Student: A phenylalanine on one of the target's helices sits beside a loop carrying a proline and an aspartate. That site belongs to a tetratricopeptide repeat-containing protein from Bacteroidota, and the binder is a nanobody.

Target: MNNDRLSHLLAFFEEDPDDPFNIYALATEYLKSDLTKSRVLFENLLQNHPDYLATYYHAAQLYFDLEEMELAKTTYLKGIETATIQKKDKALKELKGAYQLFLDELTED

Starting nanobody: QLQLVETGGGLVKPGGSLRLSCVVSGFNIGAYYFAWVRQAPGKELEWVSTIIPIFGLTWYEDSVRGRFTISTDNAKNTLYLQMSSLKPEDTAVYYCARNLLRGGRRLDDLDPWGQGTQVTVSS

Folding the sequences together gives this model.
Amino acid sequence: MNNDRLSHLLAFFEEDPDDPFNIYALATEYLKSDLTKSRVLFENLLQNHPDYLATYYHAAQLYFDLEEMELAKTTYLKGIETATIQKKDKALKELKGAYQLFLDELTED
Amino acid sequence: QLQLVETGGGLVKPGGSLRLSCVVSGFNIGAYYFAWVRQAPGKELEWVSTIIPIFGLTWYEDSVRGRFTISTDNAKNTLYLQMSSLKPEDTAVYYCARNLLRGGRRLDDLDPWGQGTQVTVSS
Repeated sequence: MNNDRLSHLLAFFEEDPDDPFNIYALATEYLKSDLTKSRVLFENLLQNHPDYLATYYHAAQLYFDLEEMELAKTTYLKGIETATIQKKDKALKELKGAYQLFLDELTED
Repeated sequence: QLQLVETGGGLVKPGGSLRLSCVVSGFNIGAYYFAWVRQAPGKELEWVSTIIPIFGLTWYEDSVRGRFTISTDNAKNTLYLQMSSLKPEDTAVYYCARNLLRGGRRLDDLDPWGQGTQVTVSS
């Protein structure tokens, strides 16, 4: 019964599809099983909720996994900018670290 | 360029049916939110229905629930509104639009949208 959590998250999303937490929770759940649906939800967050900081790490990683390297780079940089503006030091350090790992992966291949 | 074009309007008697079409060009409809809105003569814009095709989710304004059906055909990049049991108060110009910021029933984030198609319900 792997779909109980997904079913609950879909129900929350249907009740309030504009709530960024509902979009984010569903997007991260779809990372496990359906990257197309996850991408749709993360792109909604990037477009409509650009100050929802949790988006950036996962959206950039997803873009990298999909071989969308320019989108991944842009997303990491926007996340770093947003974390700086919001003064979220822990998130900023996490995003900078992830961005550096992304850059290292580009140069090794 | 990004365009939405509505067709299928016309004159119909009360109780009749029409299917409106909205052909979308410039982007694929399968991953976006779409709405039908309408404007009756002398009235403000009124939200009618919203669809999020990839999740199979639809919402309807209370006065059309059970009579109107929103749908898509992704192969034709086309949005539809099937209207049945039409009433004189359904008379309006009907617009399709992409919903940029909301998946629900809000009008304030519609962009782009079409030029409209007239539906007249009269004996």

How do they meet?

Tutor: Every structure and binding effect here is a model's prediction, not an experimental finding. The nanobody's CDR2 loop lies against target residues including that phenylalanine, F13. CDR1 reaches target N44, and CDR3 reaches target D18 and N48. Numbering is sequential along each chain, with no antibody scheme. Each round alters the best binder so far, the working design.

Student: The first replacement is F to V at position 55, in CDR2, where the ring rests against target F13, Y30, K37 and L41. Is the variant predicted to bind worse than the working design?

Tutor: Yes, far worse. No reliable bound arrangement emerges. Valine is probably too short to fill the space among those side chains.

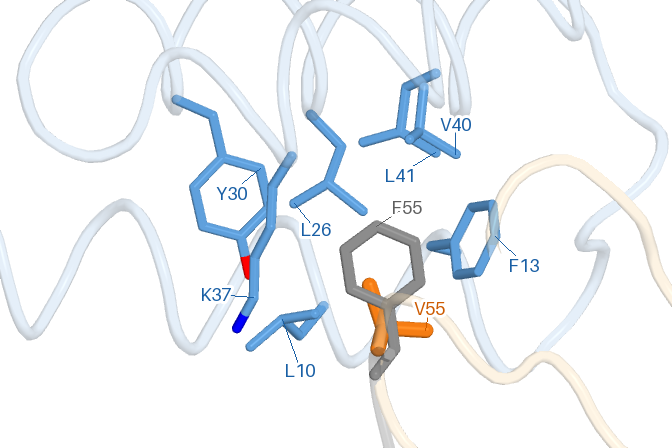
F to V at position 55, with the old side chain gray, the new one orange, and target residues including F13, Y30, K37 and L41 blue. The close-ups each come from a single predicted structure, whose polar contacts are dashed; the discussion ignores those that don't recur across predictions.

Student: With F to R at position 55, replacing the same ring, is modelled binding tighter or looser?

Tutor: Much looser, with no trustworthy pose. Arginine has the reach, but likely brings a charge into a largely nonpolar hollow.

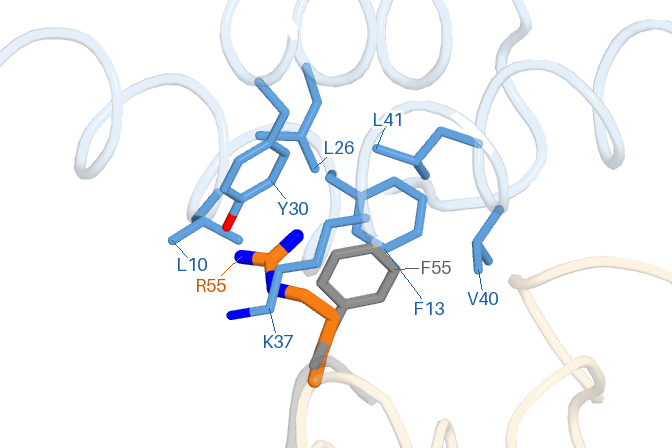
F to R at position 55, laid onto the earlier design's pose, with target F13, Y30, K37 and L41.

Student: Does F to L at position 55, among those same neighbours, lose predicted affinity?

Tutor: Yes, though less than the other two, and its placement is also uncertain. Leucine may preserve some hydrophobic packing without matching a flat ring. F55 stays.

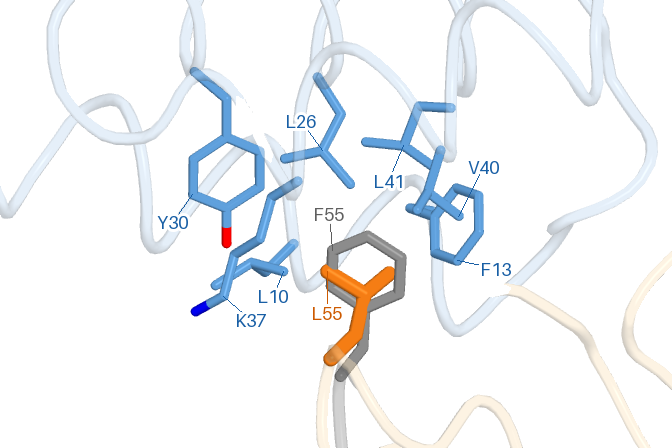
F to L at position 55, with target F13, Y30, K37 and L41.

Student: In CDR3, the backbone of L100 hydrogen-bonds to target N48. What is the expected effect of L to I at position 100?

Tutor: Essentially none, so L100 stays. Isoleucine only grazes target Q47 and N48, while binder R102 gains packing against N48. These small shifts may offset each other.

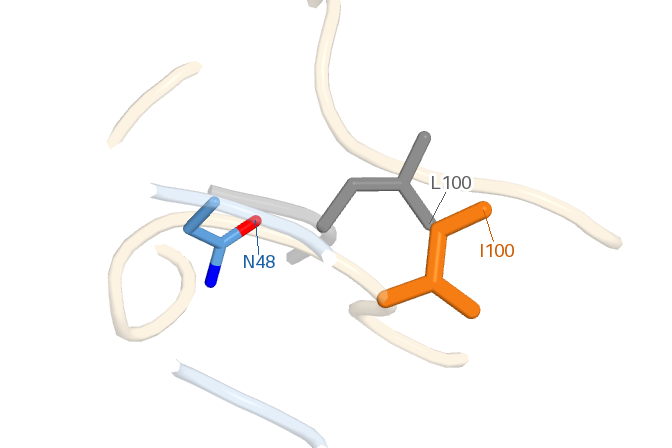
L to I at position 100, with target N48.

Student: Binder L101 leans on target N48. Is L to Y at position 101 predicted to bind worse?

Tutor: No, better, and Y101 joins the working design. Its backbone hydrogen-bonds to target N44 and N48, and it packs against N44 and Q47. The broad ring probably helps seat the loop along this helix.

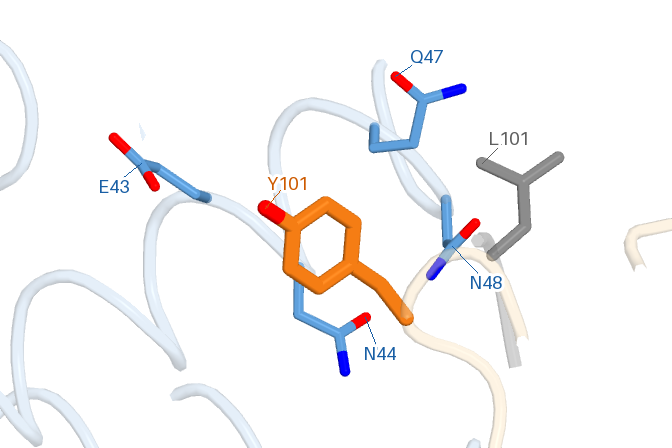
L to Y at position 101, the old binder laid onto the new pose, with target E43, N44, Q47 and N48.

Student: G30, in CDR1, makes no lasting target contact. Is modelled binding tighter or looser with G to L at position 30?

Tutor: Tighter, so L30 is carried forward. It only brushes target V40, which hardly explains the gain. Replacing a flexible glycine might steady the loop.

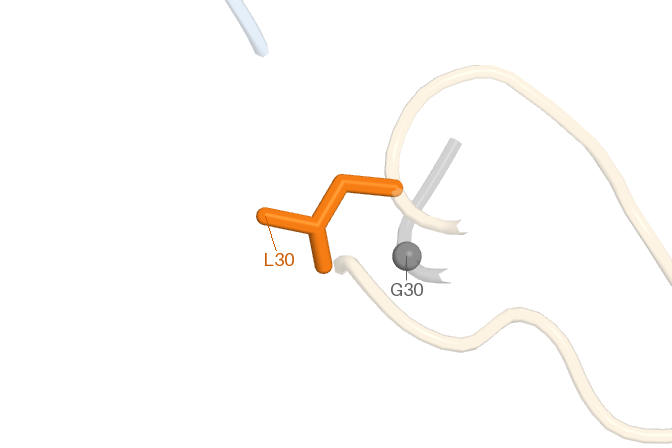
G to L at position 30, with no target residue close enough to be drawn.

Student: Y33, also in CDR1, hydrogen-bonds to target N44. Does Y to L at position 33 lose predicted affinity?

Tutor: Yes, a great deal, and the binder has no dependable placement. Leucine lacks both the hydroxyl and the ring, so the loss could reflect hydrogen bonding, shape or both.

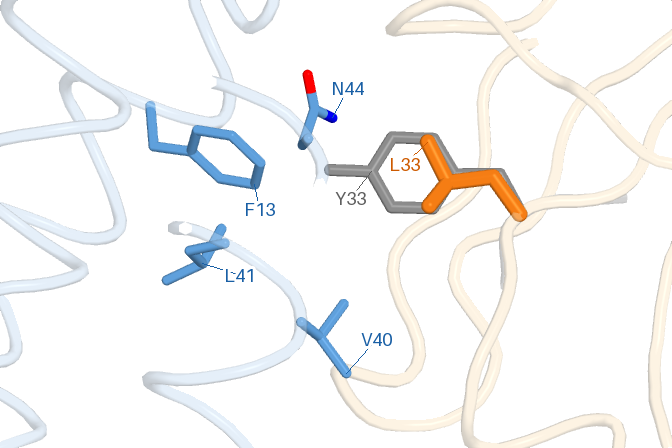
Y to L at position 33, with target F13, V40, L41 and N44.

Student: W59, in CDR2, lies against target E14 and P17 and hydrogen-bonds to the E14 backbone. What should we expect from W to V at position 59?

Tutor: Sharply diminished binding is expected, with no convincing pose. Valine can neither donate that side-chain hydrogen bond nor offer proline a broad aromatic face, which likely accounts for it.

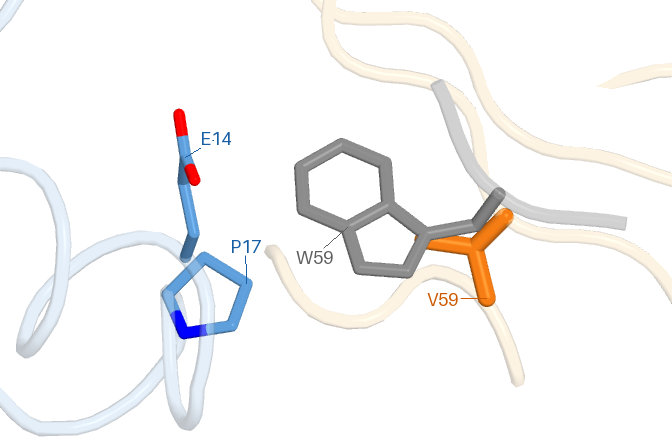
W to V at position 59, with target E14 and P17.

Student: Is W to R at position 59, beside the same target residues, predicted to bind worse?

Tutor: Yes, far worse, and again the arrangement is unresolved. Arginine can donate hydrogen bonds and might seem suited to glutamate, so I infer that tryptophan's shape and packing matter here. W59 stays.

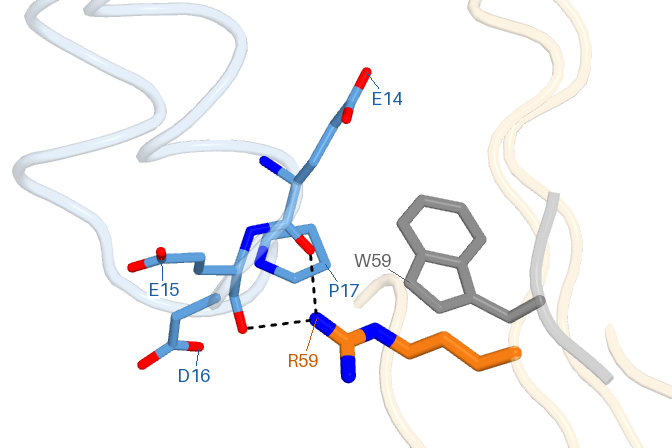
W to R at position 59, with target E14, E15, D16 and P17.

Student: D109, in CDR3, has no persistent contact with the target. Does D to N at position 109 make computed binding tighter or looser?

Tutor: Much tighter, and N109 enters the working design. It hydrogen-bonds to target N48, while binder R106 gains a salt bridge to target D18. The amide supplies a donor that aspartate lacks, and removing the negative charge may free R106 to face the target.

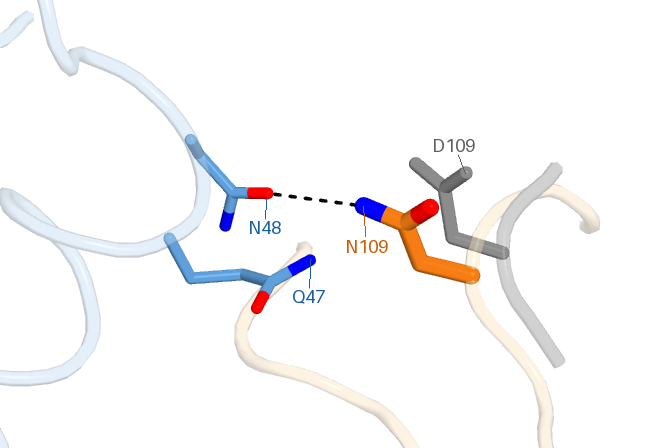
D to N at position 109, with target Q47 and N48.

Student: The backbone of G103, in CDR3, hydrogen-bonds to target D18. Does G to N at position 103 cost predicted affinity?

Tutor: Yes, heavily. Asparagine makes only glancing contact with D18, and binder Y101 loses the contacts it has by now with target V40 and E43. Glycine probably allows a close turn that positions the rest of the loop.

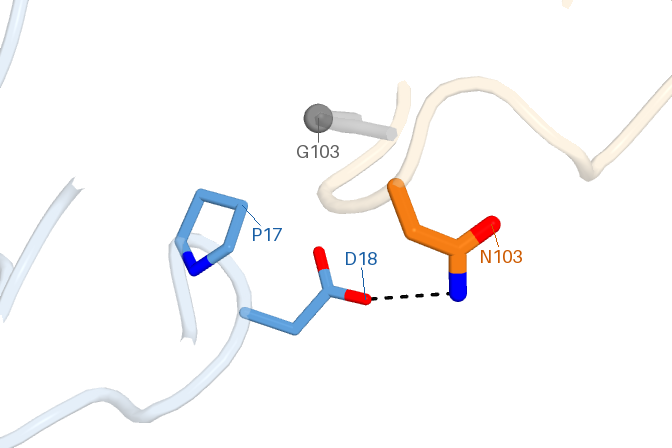
G to N at position 103, with target P17 and D18.

Student: In the working design, Y101 packs against target V40, E43, N44 and Q47, hydrogen-bonds to E43, and bonds through its backbone to N44 and N48. Is Y to N at position 101 predicted to bind worse?

Tutor: Yes, far worse. The backbone bonds survive, but packing shrinks to N44 and the E43 bond disappears. Backbone anchoring alone appears insufficient.

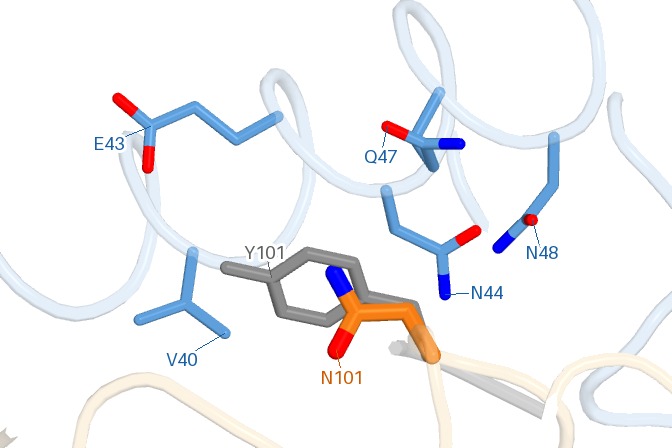
Y to N at position 101, with target V40, E43, N44, Q47 and N48.

Student: Binder F55 now nestles against target Y30, K37 and L41. Is modelled binding tighter or looser with F to Y at position 55?

Tutor: Far looser, with no reliable pose to inspect. Only a hydroxyl is added, which suggests the hollow lacks either room or a hydrogen-bond partner for it.

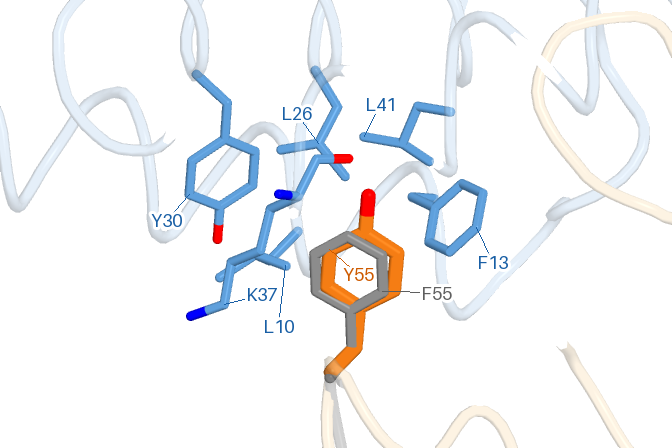
F to Y at position 55, laid onto the earlier design's pose, with target L10, F13, L26, Y30, K37 and L41.

Student: A31, in CDR1, just skims target V40. Does A to W at position 31 lose predicted affinity?

Tutor: Yes, it does. Despite its size, tryptophan touches target V40 and E43 only lightly. The contacts leave the loss unexplained, though the bulk may disturb the loop.

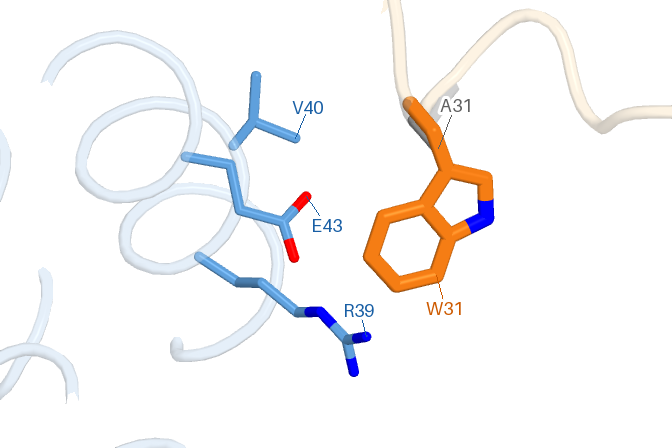
A to W at position 31, with target R39, V40 and E43.

Student: Y to L at position 101 puts the starting residue in place of the ring lying along target V40, E43, N44 and Q47. What is the expected effect?

Tutor: Binding is expected to fall steeply. Leucine scarcely meets target N44 and N48, and binder N109 loses its bond to N48, although binder R102 gains packing against target D18. Tyrosine seems to support its neighbours' contacts as well as its own.

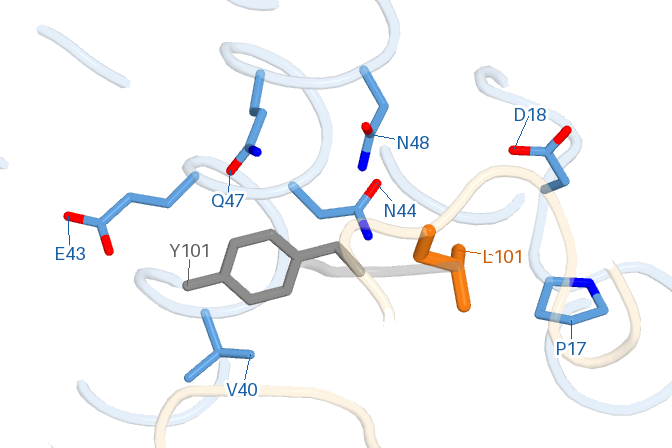
Y to L at position 101, with target D18, V40, E43, N44, Q47 and N48.

Student: Y to R at position 101 replaces that same ring and its hydrogen bond to target E43. Is predicted binding worse?

Tutor: Yes, far worse. Arginine forms a salt bridge with E43, hydrogen-bonds to Q47, packs against E43 and N44, and keeps the backbone bonds. However, packing against V40 and Q47 goes, as does binder N109's bond to N48. An exposed salt bridge apparently cannot make up for the ring's fit.

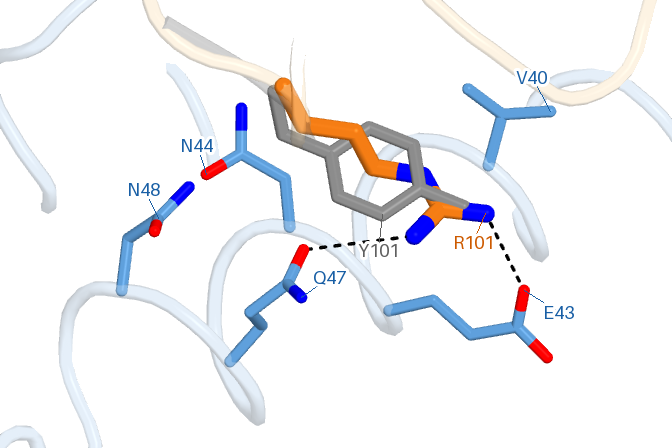
Y to R at position 101, with target V40, E43, N44, Q47 and N48.

Student: And with Y to S at position 101, against the same stretch of helix, is computed binding tighter or looser?

Tutor: Much looser. Serine keeps only the backbone bond to target N48. Binder R102 leaves N48 to pack and form a salt bridge with target D18, and binder Y33 gains packing against target N44. These adjustments presumably cannot replace the surface tyrosine covers.

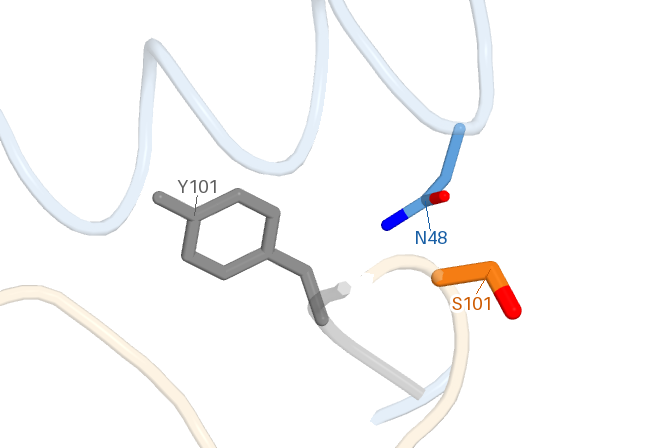
Y to S at position 101, the old binder laid onto the new pose, with target N48.

Student: Which design ranks highest overall?

Tutor: The one combining G to L at position 30, L to Y at position 101 and D to N at position 109. It is predicted to bind far better than the start, and its interface is modelled with confidence.

Its sequence: QLQLVETGGGLVKPGGSLRLSCVVSGFNILAYYFAWVRQAPGKELEWVSTIIPIFGLTWYEDSVRGRFTISTDNAKNTLYLQMSSLKPEDTAVYYCARNLYRGGRRLDNLDPWGQGTQVTVSS

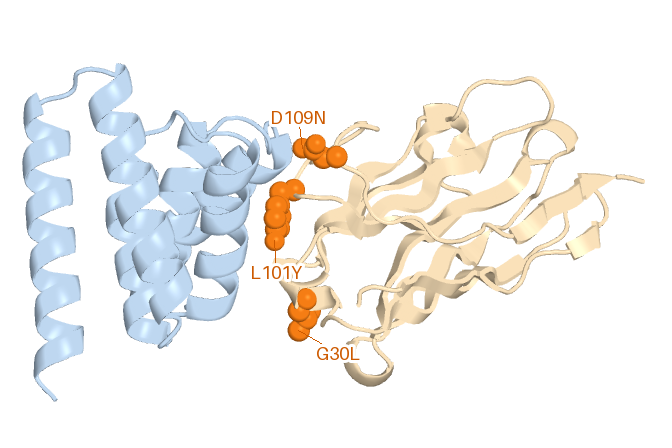
The whole final complex, with the target pale blue, the binder pale orange and the side chains that differ from the start as orange spheres.

Student: What does this target want from a binder?

Tutor: In CDR2, the predictions favor closely fitted aromatics: phenylalanine at 55 against target Y30, K37 and L41, and tryptophan at 59 over target E14 and P17. Binder I52, I54 and L57 add nonpolar packing around target F13 and V40, though no round tests them.

Along the helix bearing target N44 and N48, they favor tyrosines at 33 and 101 and a neutral amide at 109, all making hydrogen bonds, with Y101 also packing broadly. At target D18, they favor glycine at 103, accompanied by the salt bridge from binder R106. Leucine at 30 helps for unclear reasons, and position 100 accepts leucine or isoleucine.

They argue against trading those aromatics for smaller or charged side chains, adding a hydroxyl at 55, placing tryptophan at 31 or asparagine at 103, and keeping aspartate at 109.